# Fitting an antibody to the mixed surface of an FHA domain

A protein surface that mixes acidic, basic and nonpolar side chains with exposed backbone poses a demanding chemical problem. A binder must cover the nonpolar groups, replace the hydrogen bonds that polar groups give up to leave water, and approach each charge without being repelled by its neighbor. The target here, an FHA domain-containing protein from Comamonadaceae, presents such a surface across its strands and loops.

Target sequence: MDYEKTMLFKPGMALPKIANSRPAPLTPAAPLQADVKVLSGAAAGRQVSLVKVVTTIGKPGVAVASITKRHHGFVLAHVEGDEKPVLNGESITDVPVTLKDGDRIEVVGTTMLFIQR

Starting antibody Fv: VH: DVQLQESGPSLVKPSQTLSLTCSVTGDSIRSRYWSWIRKFPGNRLEYMGYVYSAENPFYNPSLKSRISITRDTSKNQYYLDLNSVTTEDTATYYCANENGQYWGQGTLVTVSA VL: DIVLTQSPATLSVTPGNSVSLSCRASQSIYNQLHWYQQKSHESPRLLIKYADRLHSGIPSRFSGSGSGTDFTLSINSVETEDFGMYFCQQLFSRPYTFGGGTKLEIK

Modelled complex:
Amino acid sequence: MDYEKTMLFKPGMALPKIANSRPAPLTPAAPLQADVKVLSGAAAGRQVSLVKVVTTIGKPGVAVASITKRHHGFVLAHVEGDEKPVLNGESITDVPVTLKDGDRIEVVGTTMLFIQR
Amino acid sequence: DVQLQESGPSLVKPSQTLSLTCSVTGDSIRSRYWSWIRKFPGNRLEYMGYVYSAENPFYNPSLKSRISITRDTSKNQYYLDLNSVTTEDTATYYCANENGQYWGQGTLVTVSA
Amino acid sequence: DIVLTQSPATLSVTPGNSVSLSCRASQSIYNQLHWYQQKSHESPRLLIKYADRLHSGIPSRFSGSGSGTDFTLSINSVETEDFGMYFCQQLFSRPYTFGGGTKLEIK
């Protein structure tokens, strides 16, 4: 593999450029993108993009979960109520869990599919 | 370790109500969705429904208003009631958690005059 | 209701050989498919979760693949204890229907 012909990129040439060890730029980091598709209940069939930093799911005063967008992925956590979210058929604990594409989430009788692109 | 056990009658007359109990040990039924599934003669499996809370069960539309699934968290049990049975309801009945990790041993129920 | 079609209905195999079982869904179900084994007079035993995730305690000769509508259960080097019925189940849309089964039998 040939090294880059980006010889104009000179380490330490720019004033604030204290040379950083950087890999050659291949592709920019893609922004995290994910949706929740509702599989059951009155909203079945709807698909919601997770564009907010925090998306809440559930029924206030009964049970609430959150999906938090972080720089490494999306994290499911229990927020409120006696009934914890069910992830892939098992209740989560009080420890937040990083979601993976295809994960099934159930909160207060509503089943959802987490889709990450 | 989670264990499920079906109990109830093995013989029910047509037009009566079939009532089964699933006893759960090793986990609280509050934290999961709990299902009833039946297997007909000829190896056909039918998903009957689940219970999650007393107010939010799901029932297979093929059973219409004949089915009820309830739970009693203090006894760690959940129940199947199937009304107005016919010989077509003869099957092995299983309790299971919704995702199929845990199953009871199954109980054969025969509907016969 | 989502229909799951399993094929073949019966599969005869000599122990030591490998086999693949098919489950086809009537619409896309993403990865929301489980595979079960059921031997005579036993309850179903979960093998594969969500298309390709091996359930805890299941031998590694079992594997699942596929997404959308076409799913495959593979058994590498079939053993005598593997003979029995195999069912797929979808968990995408209620009611969570099952396939008609494939009988795996000794050749």
């Amino acid at each position: 593999m040939d090294y880059e012909k980006t010889m104009l990129f000179k380490p330490g040439m720019a004033l604030p450029k204290i040379a950083n060890s950087r890999p050659a730029p291949l592709t920019p980091a893609a922004p995290l993108q994910a949706d929740v598709k509702v599989l059951s209940g009155a909203a079945a069939g709807r698909q919601v993009s997770l564009v907010k930093v925090v998306t809440t799911i559930g029924k206030p005063g009964v049970a609430v979960a959150s999906i938090t967008k972080r720089h490494h992925g999306f994290v499911l956590a229990h927020v409120e109520g006696d009934e914890k979210p069910v992830l892939n058929g098992e209740s989560i604990t009080d420890v937040p869990v990083t979601l993976k594409d295809g994960d099934r989430i159930e909160v207060v009788g509503t089943t959802m599919l987490f889709i990450q692109r | 370790d989670v264990q499920l056990q079906e109990s109830g009658p093995s013989l029910v007359k047509p037009s009566q109500t079939l009532s089964l109990t699933c006893s759960v040990t090793g986990d609280s039924i509050r934290s999961r969705y709990w299902s009833w599934i039946r297997k007909f003669p000829g190896n056909r499996l039918e998903y009957m429904g689940y219970v999650y809370s007393a107010e939010n069960p799901f029932y297979n539309p093929s059973l219409k208003s004949r089915i009820s699934i309830t739970r009693d968290t203090s006894k760690n049990q959940y129940y199947l009631d199937l009304n107005s049975v016919t010989t077509e309801d003869t099957a092995t009945y299983y309790c299971a958690n919704e995702n199929g990790q845990y199953w009871g041993q199954g109980t054969l129920v025969t509907v016969s005059a | 209701d989502i229909v799951l079609t399993q094929s073949p209905a019966t599969l005869s195999v000599t122990p030591g050989n490998s086999v693949s079982l098919s489950c086809r869904a009537s619409q896309s179900i993403y990865n929301q498919l489980h595979w079960y084994q059921q031997k005579s007079h036993e309850s179903p035993r979960l093998l594969i979760k969500y298309a390709d995730r091996l359930h805890s305690g299941i031998p590694s000769r079992f594997s699942g693949s596929g997404s959308g509508t076409d799913f495959t259960l593979s058994i590498n080097s079939v053993e005598t204890e593997d003979f029995g019925m195999y069912f797929c189940q979808q968990l995408f849309s209620r009611p969570y229907t099952f396939g008609g089964g494939t009988k795996l039998e000794i050749k």

Nothing here is measured in a laboratory: structures and outcomes alike are computed predictions. Antibody residues are labeled heavy or light, and numbering runs sequentially along each chain. Each mutant is made from, and compared with, the best design so far, called the incumbent.

In the starting model, the light chain surrounds target Arg104 and covers target Leu39, Leu113 and Ile115. The heavy chain meets target Glu83 and Glu106, along with the loop backbone at target Gly89 and Gly109.

## 1. Light Tyr50 to Phe

The prediction places light Tyr50 to Phe above the incumbent. In CDR-L2, either ring lies against target Asn88 and Arg104, so the hydroxyl appears dispensable, although the unchanged contacts do not explain the gain. The mutation is carried forward.

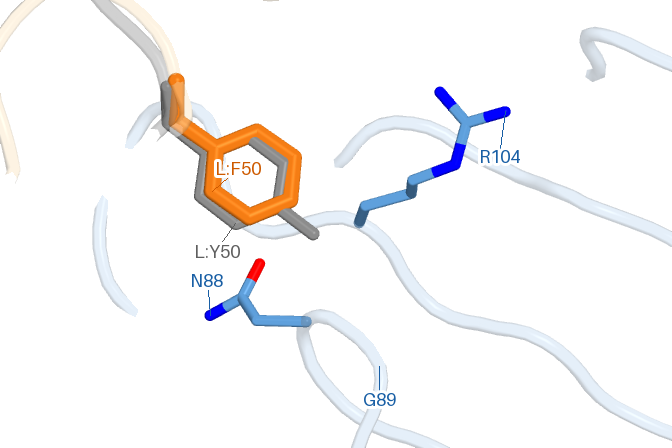
Light Tyr50 to Phe, with the old side chain in gray, the new one in orange, and target Asn88, Gly89 and Arg104 in blue. Only one of the repeated predictions is pictured each time, with dashes for its possible hydrogen bonds; the text follows the consensus of the predictions, so the two can differ.

## 2. Heavy Asn99 to Asp

The heavy Asn99 to Asp mutant is predicted to be a severely compromised binder. This CDR-H3 asparagine only grazes target Gly89, yet the mutant cannot be placed reliably on the target. So slight a contact does not explain the loss, though an added negative charge may be costly at a site with several acidic residues.

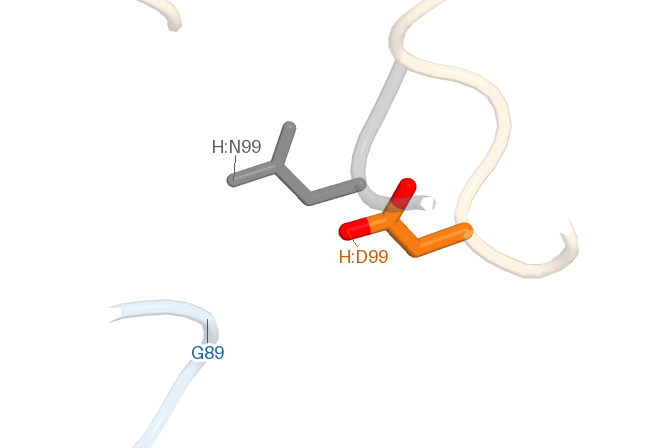
Heavy Asn99 to Asp beside target Gly89.

## 3. Light Gln32 to Glu

Light Gln32 to Glu is expected to strongly disfavor complex formation. In CDR-L1, the glutamine hydrogen bonds to target Arg104 and the Gly102 backbone while resting on target Leu113. Glutamate yields no dependable complex, despite the positive charge nearby. An amide can both donate and accept hydrogen bonds, whereas a carboxylate only accepts, so the missing donor is a plausible cause.

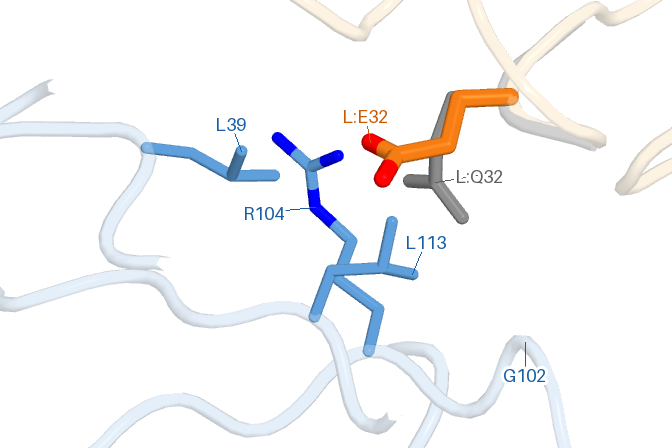
Light Gln32 to Glu, overlaid on the incumbent's pose with target Leu39, Gly102, Arg104 and Leu113.

## 4. Heavy Tyr33 to Asp

Heavy Tyr33 to Asp, within CDR-H1, sharply disfavors predicted binding. Tyrosine covers target Glu106 and Gly109 and hydrogen bonds to the latter's backbone; with aspartate, the binding geometry becomes uncertain. The short acid probably cannot reach that backbone, and it may also repel target Glu106.

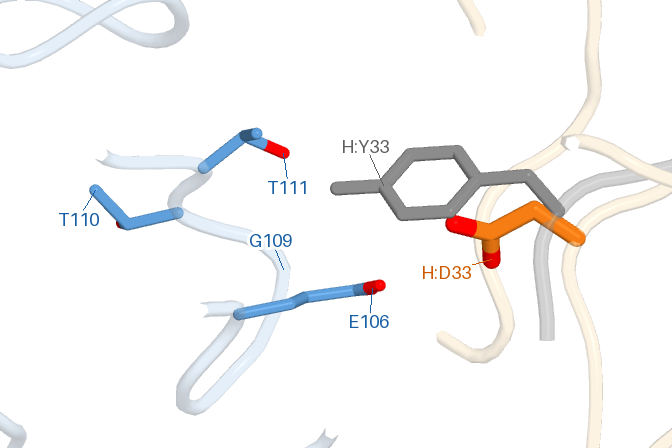
Heavy Tyr33 to Asp, overlaid on the incumbent's pose with target Glu106, Gly109 and Thr111.

## 5. Light Phe50 to Asn

Computation puts light Phe50 to Asn far below the incumbent. Where the ring lies against target Asn88 and Arg104, asparagine merely brushes target Asn88 and Gly102. Hydrogen bonds to the target backbone also disappear, from heavy Arg32 to Gly89 and from light Asn31 to Gly102. Since both tyrosine and phenylalanine maintain the packing, a broad aromatic face seems to be what matters.

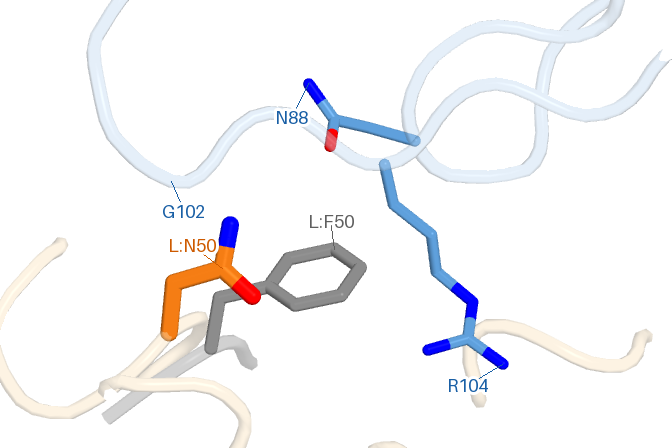
Light Phe50 to Asn with target Asn88, Gly102 and Arg104.

## 6. Light Asn31 to Thr

As modeled, the light Asn31 to Thr mutant behaves as a much poorer binder. Asparagine sits against target Gly102 and hydrogen bonds to its backbone, while threonine leaves the complex poorly defined. Threonine is also polar, but its shorter, branched side chain may be unable to put a donor in the same place.

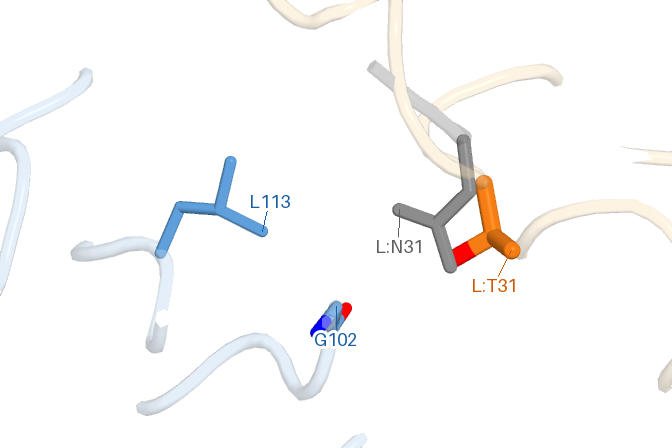
Light Asn31 to Thr near target Gly102 and Leu113.

## 7. Light Gln32 to Met

Light Gln32 to Met is predicted to hinder complex formation severely. No trustworthy arrangement emerges for the mutant. Methionine is about as long as glutamine and could in principle cover target Leu113, but it cannot reproduce the hydrogen bonds to target Gly102 and Arg104. Matching size alone appears insufficient.

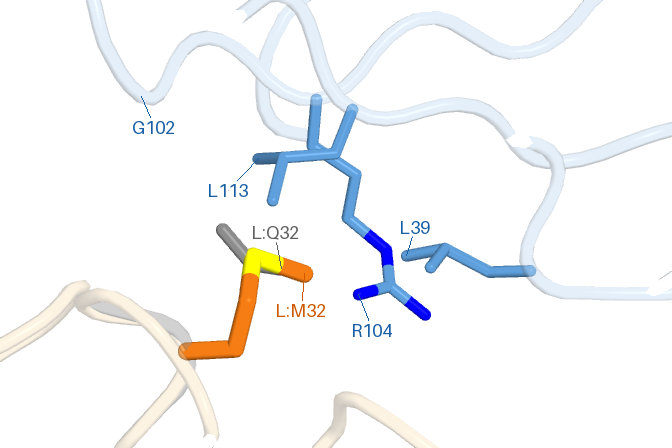
Light Gln32 to Met, superimposed on the incumbent's pose with target Gly102, Arg104 and Leu113.

## 8. Light Tyr30 to Ser

Light Tyr30 to Ser, within CDR-L1, greatly weakens predicted binding. The tyrosine ring covers target Leu113 and Ile115, and without it the antibody finds no convincing position. Serine is presumably too small and polar to shield this hydrophobic patch from water.

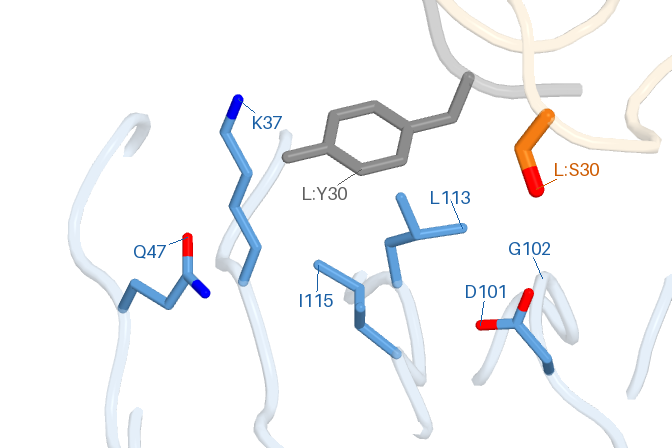
Light Tyr30 to Ser with target residues including Lys37, Leu113 and Ile115.

## 9. Heavy Tyr33 to Trp

The prediction places heavy Tyr33 to Trp about level with the incumbent. Tryptophan keeps the packing against target Glu106 and Gly109 but loses the backbone hydrogen bond. Its larger surface may offset that loss. The incumbent keeps tyrosine.

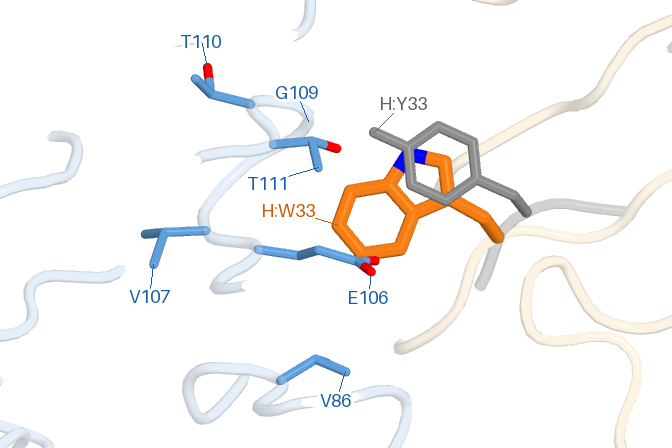
Heavy Tyr33 to Trp with target Val86, Glu106, Gly109 and their neighbors.

## 10. Heavy Arg32 to Tyr

The heavy Arg32 to Tyr mutant is modeled as a poorer binder. Arginine's hydrogen bond to the target Gly89 backbone gives way to ring packing against target Gly89 and Glu90.

Elsewhere, heavy Arg71 gains a salt bridge to target Glu83, while hydrogen bonds form from heavy Asn99 to the target Asn88 backbone and from light Tyr30 to target Asp101. However, heavy Tyr52 loses a hydrogen bond to the target Gly109 backbone, and light Asn31 loses its packing against target Gly102. The new contacts apparently do not repay the losses, and arginine stays.

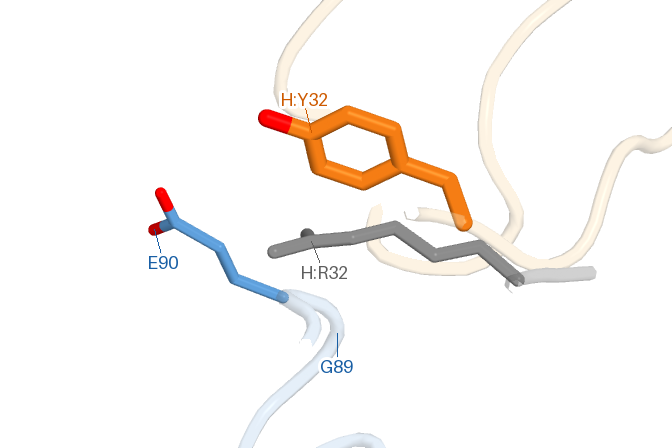
Heavy Arg32 to Tyr near target Gly89 and Glu90, with the incumbent overlaid on the mutant's pose.

## 11. Heavy Tyr33 to Lys

Heavy Tyr33 to Lys is expected to favor complex formation. Lysine preserves tyrosine's packing and backbone hydrogen bond at target Gly109, forms a salt bridge with target Glu106, and adds a hydrogen bond to target Thr111. Together with the aspartate and tryptophan results, this suggests that the position needs reach and benefits from a positive, hydrogen-donating tip. The mutation joins light Phe50 in the incumbent.

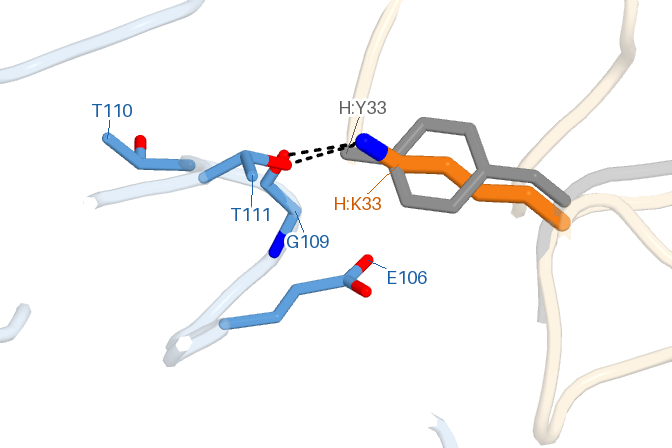
Heavy Tyr33 to Lys with target Glu106, Gly109, Thr110 and Thr111.

## 12. Heavy Tyr52 to Lys

Heavy Tyr52 to Lys, within CDR-H2, strongly disfavors computed binding. In the incumbent, the ring rests on target Gly109; the mutant has no reliable docking geometry. Glycine leaves its backbone accessible, and a flat ring may cover it better than a flexible, charged chain can.

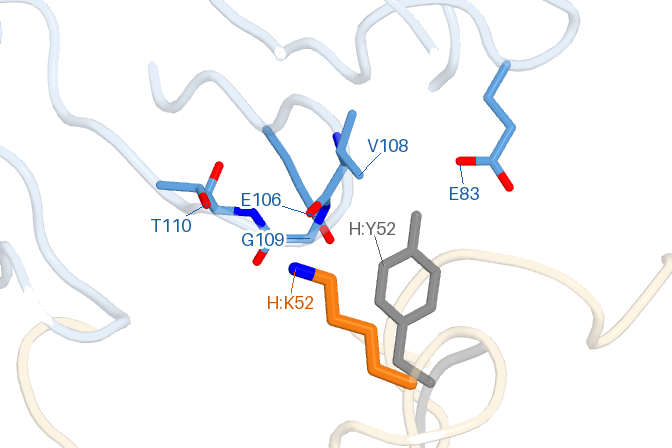
Heavy Tyr52 to Lys, overlaid on the incumbent's pose with target Glu83, Glu106, Val108 and Gly109.

## 13. Light Gln32 to Val

Computation ranks light Gln32 to Val far below the incumbent. The mutant's placement on the target is unresolved. Valine might suit target Leu113, but it lacks both glutamine's reach and the polar groups that engage target Gly102 and Arg104, which again points to the amide.

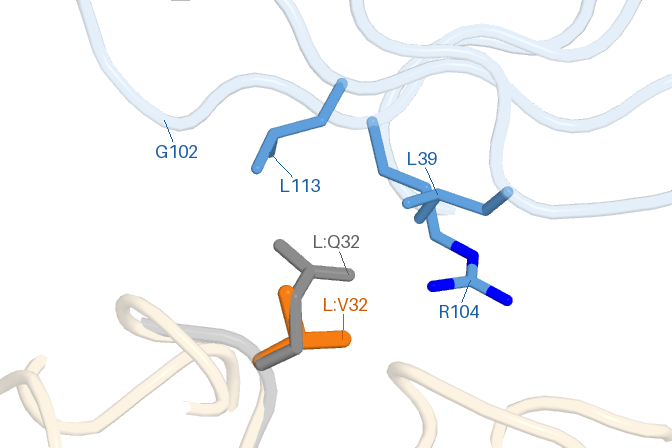
Light Gln32 to Val, set onto the incumbent's pose with target Gly102, Arg104 and Leu113.

## 14. Heavy Glu98 to Trp

The heavy Glu98 to Trp mutant is predicted to be a weaker binder. This CDR-H3 glutamate lies near the like charge of target Glu106, whereas tryptophan leans on target Arg104. Heavy Tyr52 also gains packing and a hydrogen bond with target Glu106, and light Tyr30 meets target Lys37.

These seemingly helpful changes do not account for the decline. Possibly the glutamate's attraction to target Arg104 outweighs the repulsion. It remains in the incumbent.

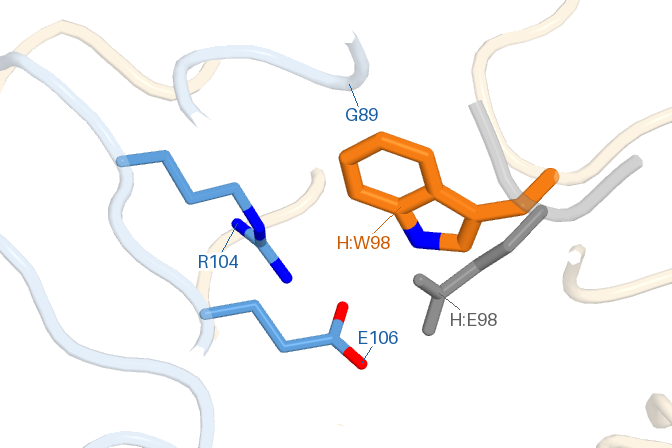
Heavy Glu98 to Trp with target Gly89, Arg104 and Glu106.

## 15. Heavy Gln101 to Arg

Heavy Gln101 to Arg is expected to leave complex formation essentially unaffected. A glancing contact with target Glu90 becomes a salt bridge, and heavy Asn99 gains packing and a backbone hydrogen bond at target Gly89. The cost of removing water from the charges may cancel the benefit of pairing them. The mutation is not retained.

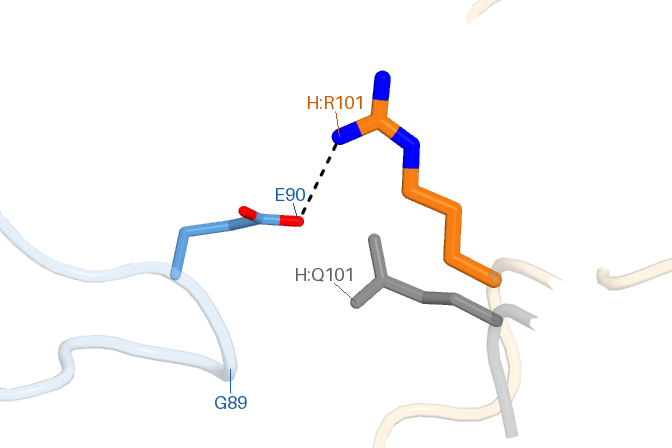
Heavy Gln101 to Arg beside target Gly89 and Glu90.

## 16. Light Gln32 to Glu

Light Gln32 to Glu, now in a binding region containing heavy Lys33, again strongly disfavors predicted binding. The incumbent's glutamine still engages target Gly102, Arg104 and Leu113, and glutamate again gives no credible complex. The gain in the heavy chain does not appear to compensate for losing this amide.

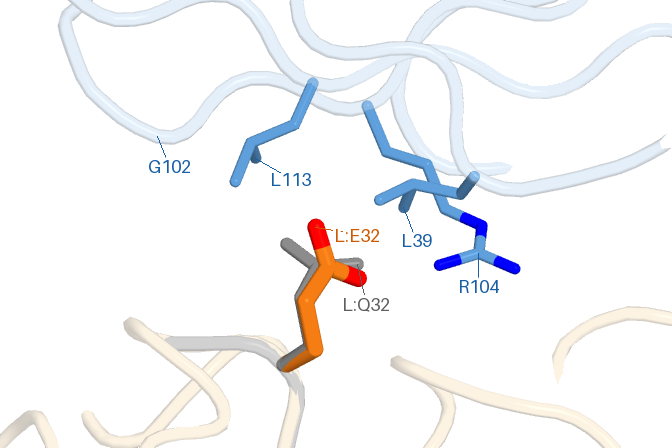
Light Gln32 to Glu, superimposed on the incumbent's pose with target Gly102, Arg104 and Leu113.

## 17. Light Arg94 to Glu

The prediction places light Arg94 to Glu far above the incumbent. In CDR-L3, arginine only skims target Ser40 and Gly41, whereas glutamate settles against Ser40. Across the interface, heavy Ser31 gains packing and a hydrogen bond with target Glu83, and heavy Arg32 gains a hydrogen bond to target Ser91.

The glutamate forms no salt bridge with the target, so the benefit may come from a subtly better seating of the whole Fv. Whether size or charge is responsible is unclear. This mutant becomes the incumbent.

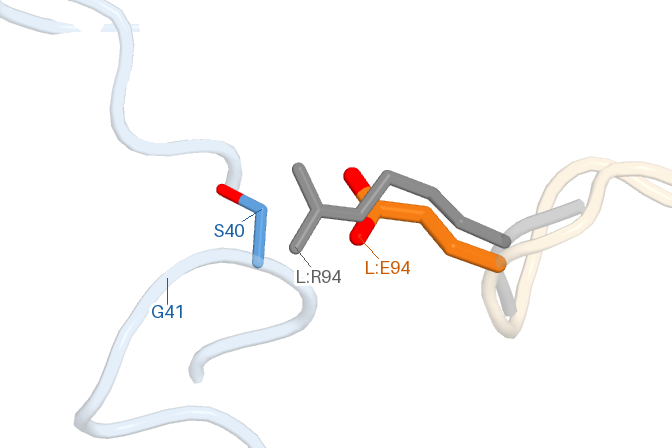
Light Arg94 to Glu beside target Ser40 and Gly41.

## 18. Light Gln32 to Ser

As modeled, the light Gln32 to Ser mutant behaves as a greatly compromised binder. Glutamine's contacts with target Gly102, Arg104 and Leu113 dwindle to a faint touch on Arg104, and the antibody shifts.

The heavy Arg32 backbone and heavy Tyr52 now contact target Glu83, and heavy Glu55 forms a salt bridge with target Lys59. In exchange, hydrogen bonds from heavy Ser31 to target Glu83 and from heavy Lys33 to target Thr111 break, and light Tyr30 leaves target Ile115. Serine seems too short to anchor the interface, and glutamine stays.

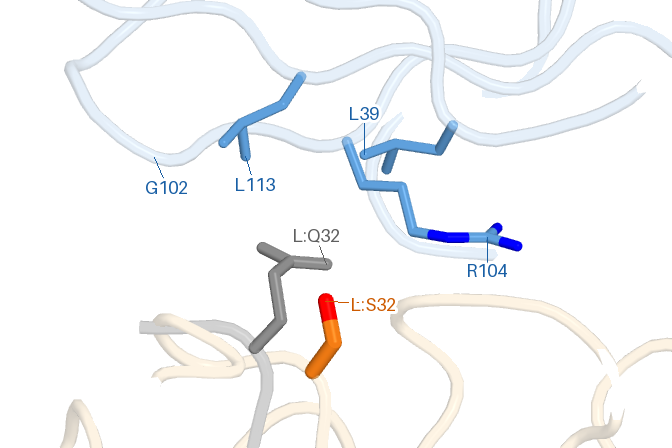
Light Gln32 to Ser with target Leu39, Gly102, Arg104 and Leu113.

## The resulting design

The best design combines light Tyr50 to Phe, heavy Tyr33 to Lys and light Arg94 to Glu. It is predicted to be far better than the starting antibody, and its interface is modeled with confidence.

Final sequence: VH: DVQLQESGPSLVKPSQTLSLTCSVTGDSIRSRKWSWIRKFPGNRLEYMGYVYSAENPFYNPSLKSRISITRDTSKNQYYLDLNSVTTEDTATYYCANENGQYWGQGTLVTVSA VL: DIVLTQSPATLSVTPGNSVSLSCRASQSIYNQLHWYQQKSHESPRLLIKFADRLHSGIPSRFSGSGSGTDFTLSINSVETEDFGMYFCQQLFSEPYTFGGGTKLEIK

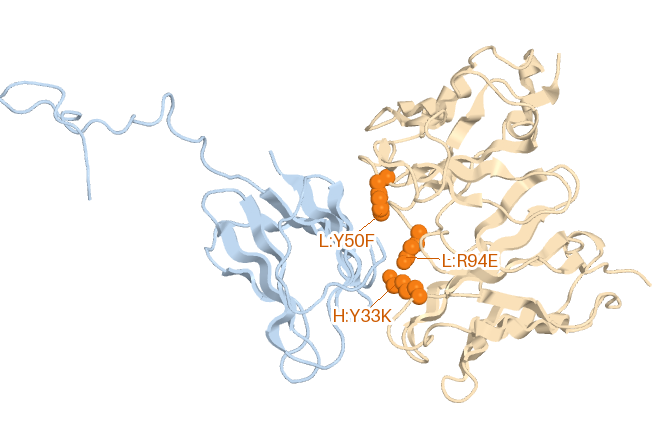
The whole final complex, with the target in pale blue, the antibody in pale orange, and the side chains that differ from the start as orange spheres.

## What this target asks of a binder

On the light chain, the predictions most consistently favor Gln32, whose amide links target Arg104 to the Gly102 backbone; glutamate, methionine, valine and serine all fare far worse. They also favor the amide of light Asn31, an aromatic ring at light position 30 over target Leu113 and Ile115, and phenylalanine at light position 50 against target Asn88 and Arg104. Beside target Ser40, light position 94 does much better with glutamate than with arginine.

On the heavy chain, they favor a long, positive donor at position 33. In the final model, heavy Lys33 hydrogen bonds to target Thr111 and the Gly109 backbone, although its contact with target Glu106 now appears as packing instead of a salt bridge. They also favor keeping heavy Tyr52 over target Gly109, heavy Arg32 at the target Gly89 backbone, neutral heavy Asn99, and heavy Glu98, which forms a salt bridge with target Arg104 in the final model.

The predictions argue against replacing the light 30, light 50 and heavy 52 rings with small or flexible polar side chains, and against acids at light 32, heavy 33 or heavy 99. Charge is best judged position by position, since neither adding a salt bridge nor removing an apparent repulsion guarantees better predicted binding.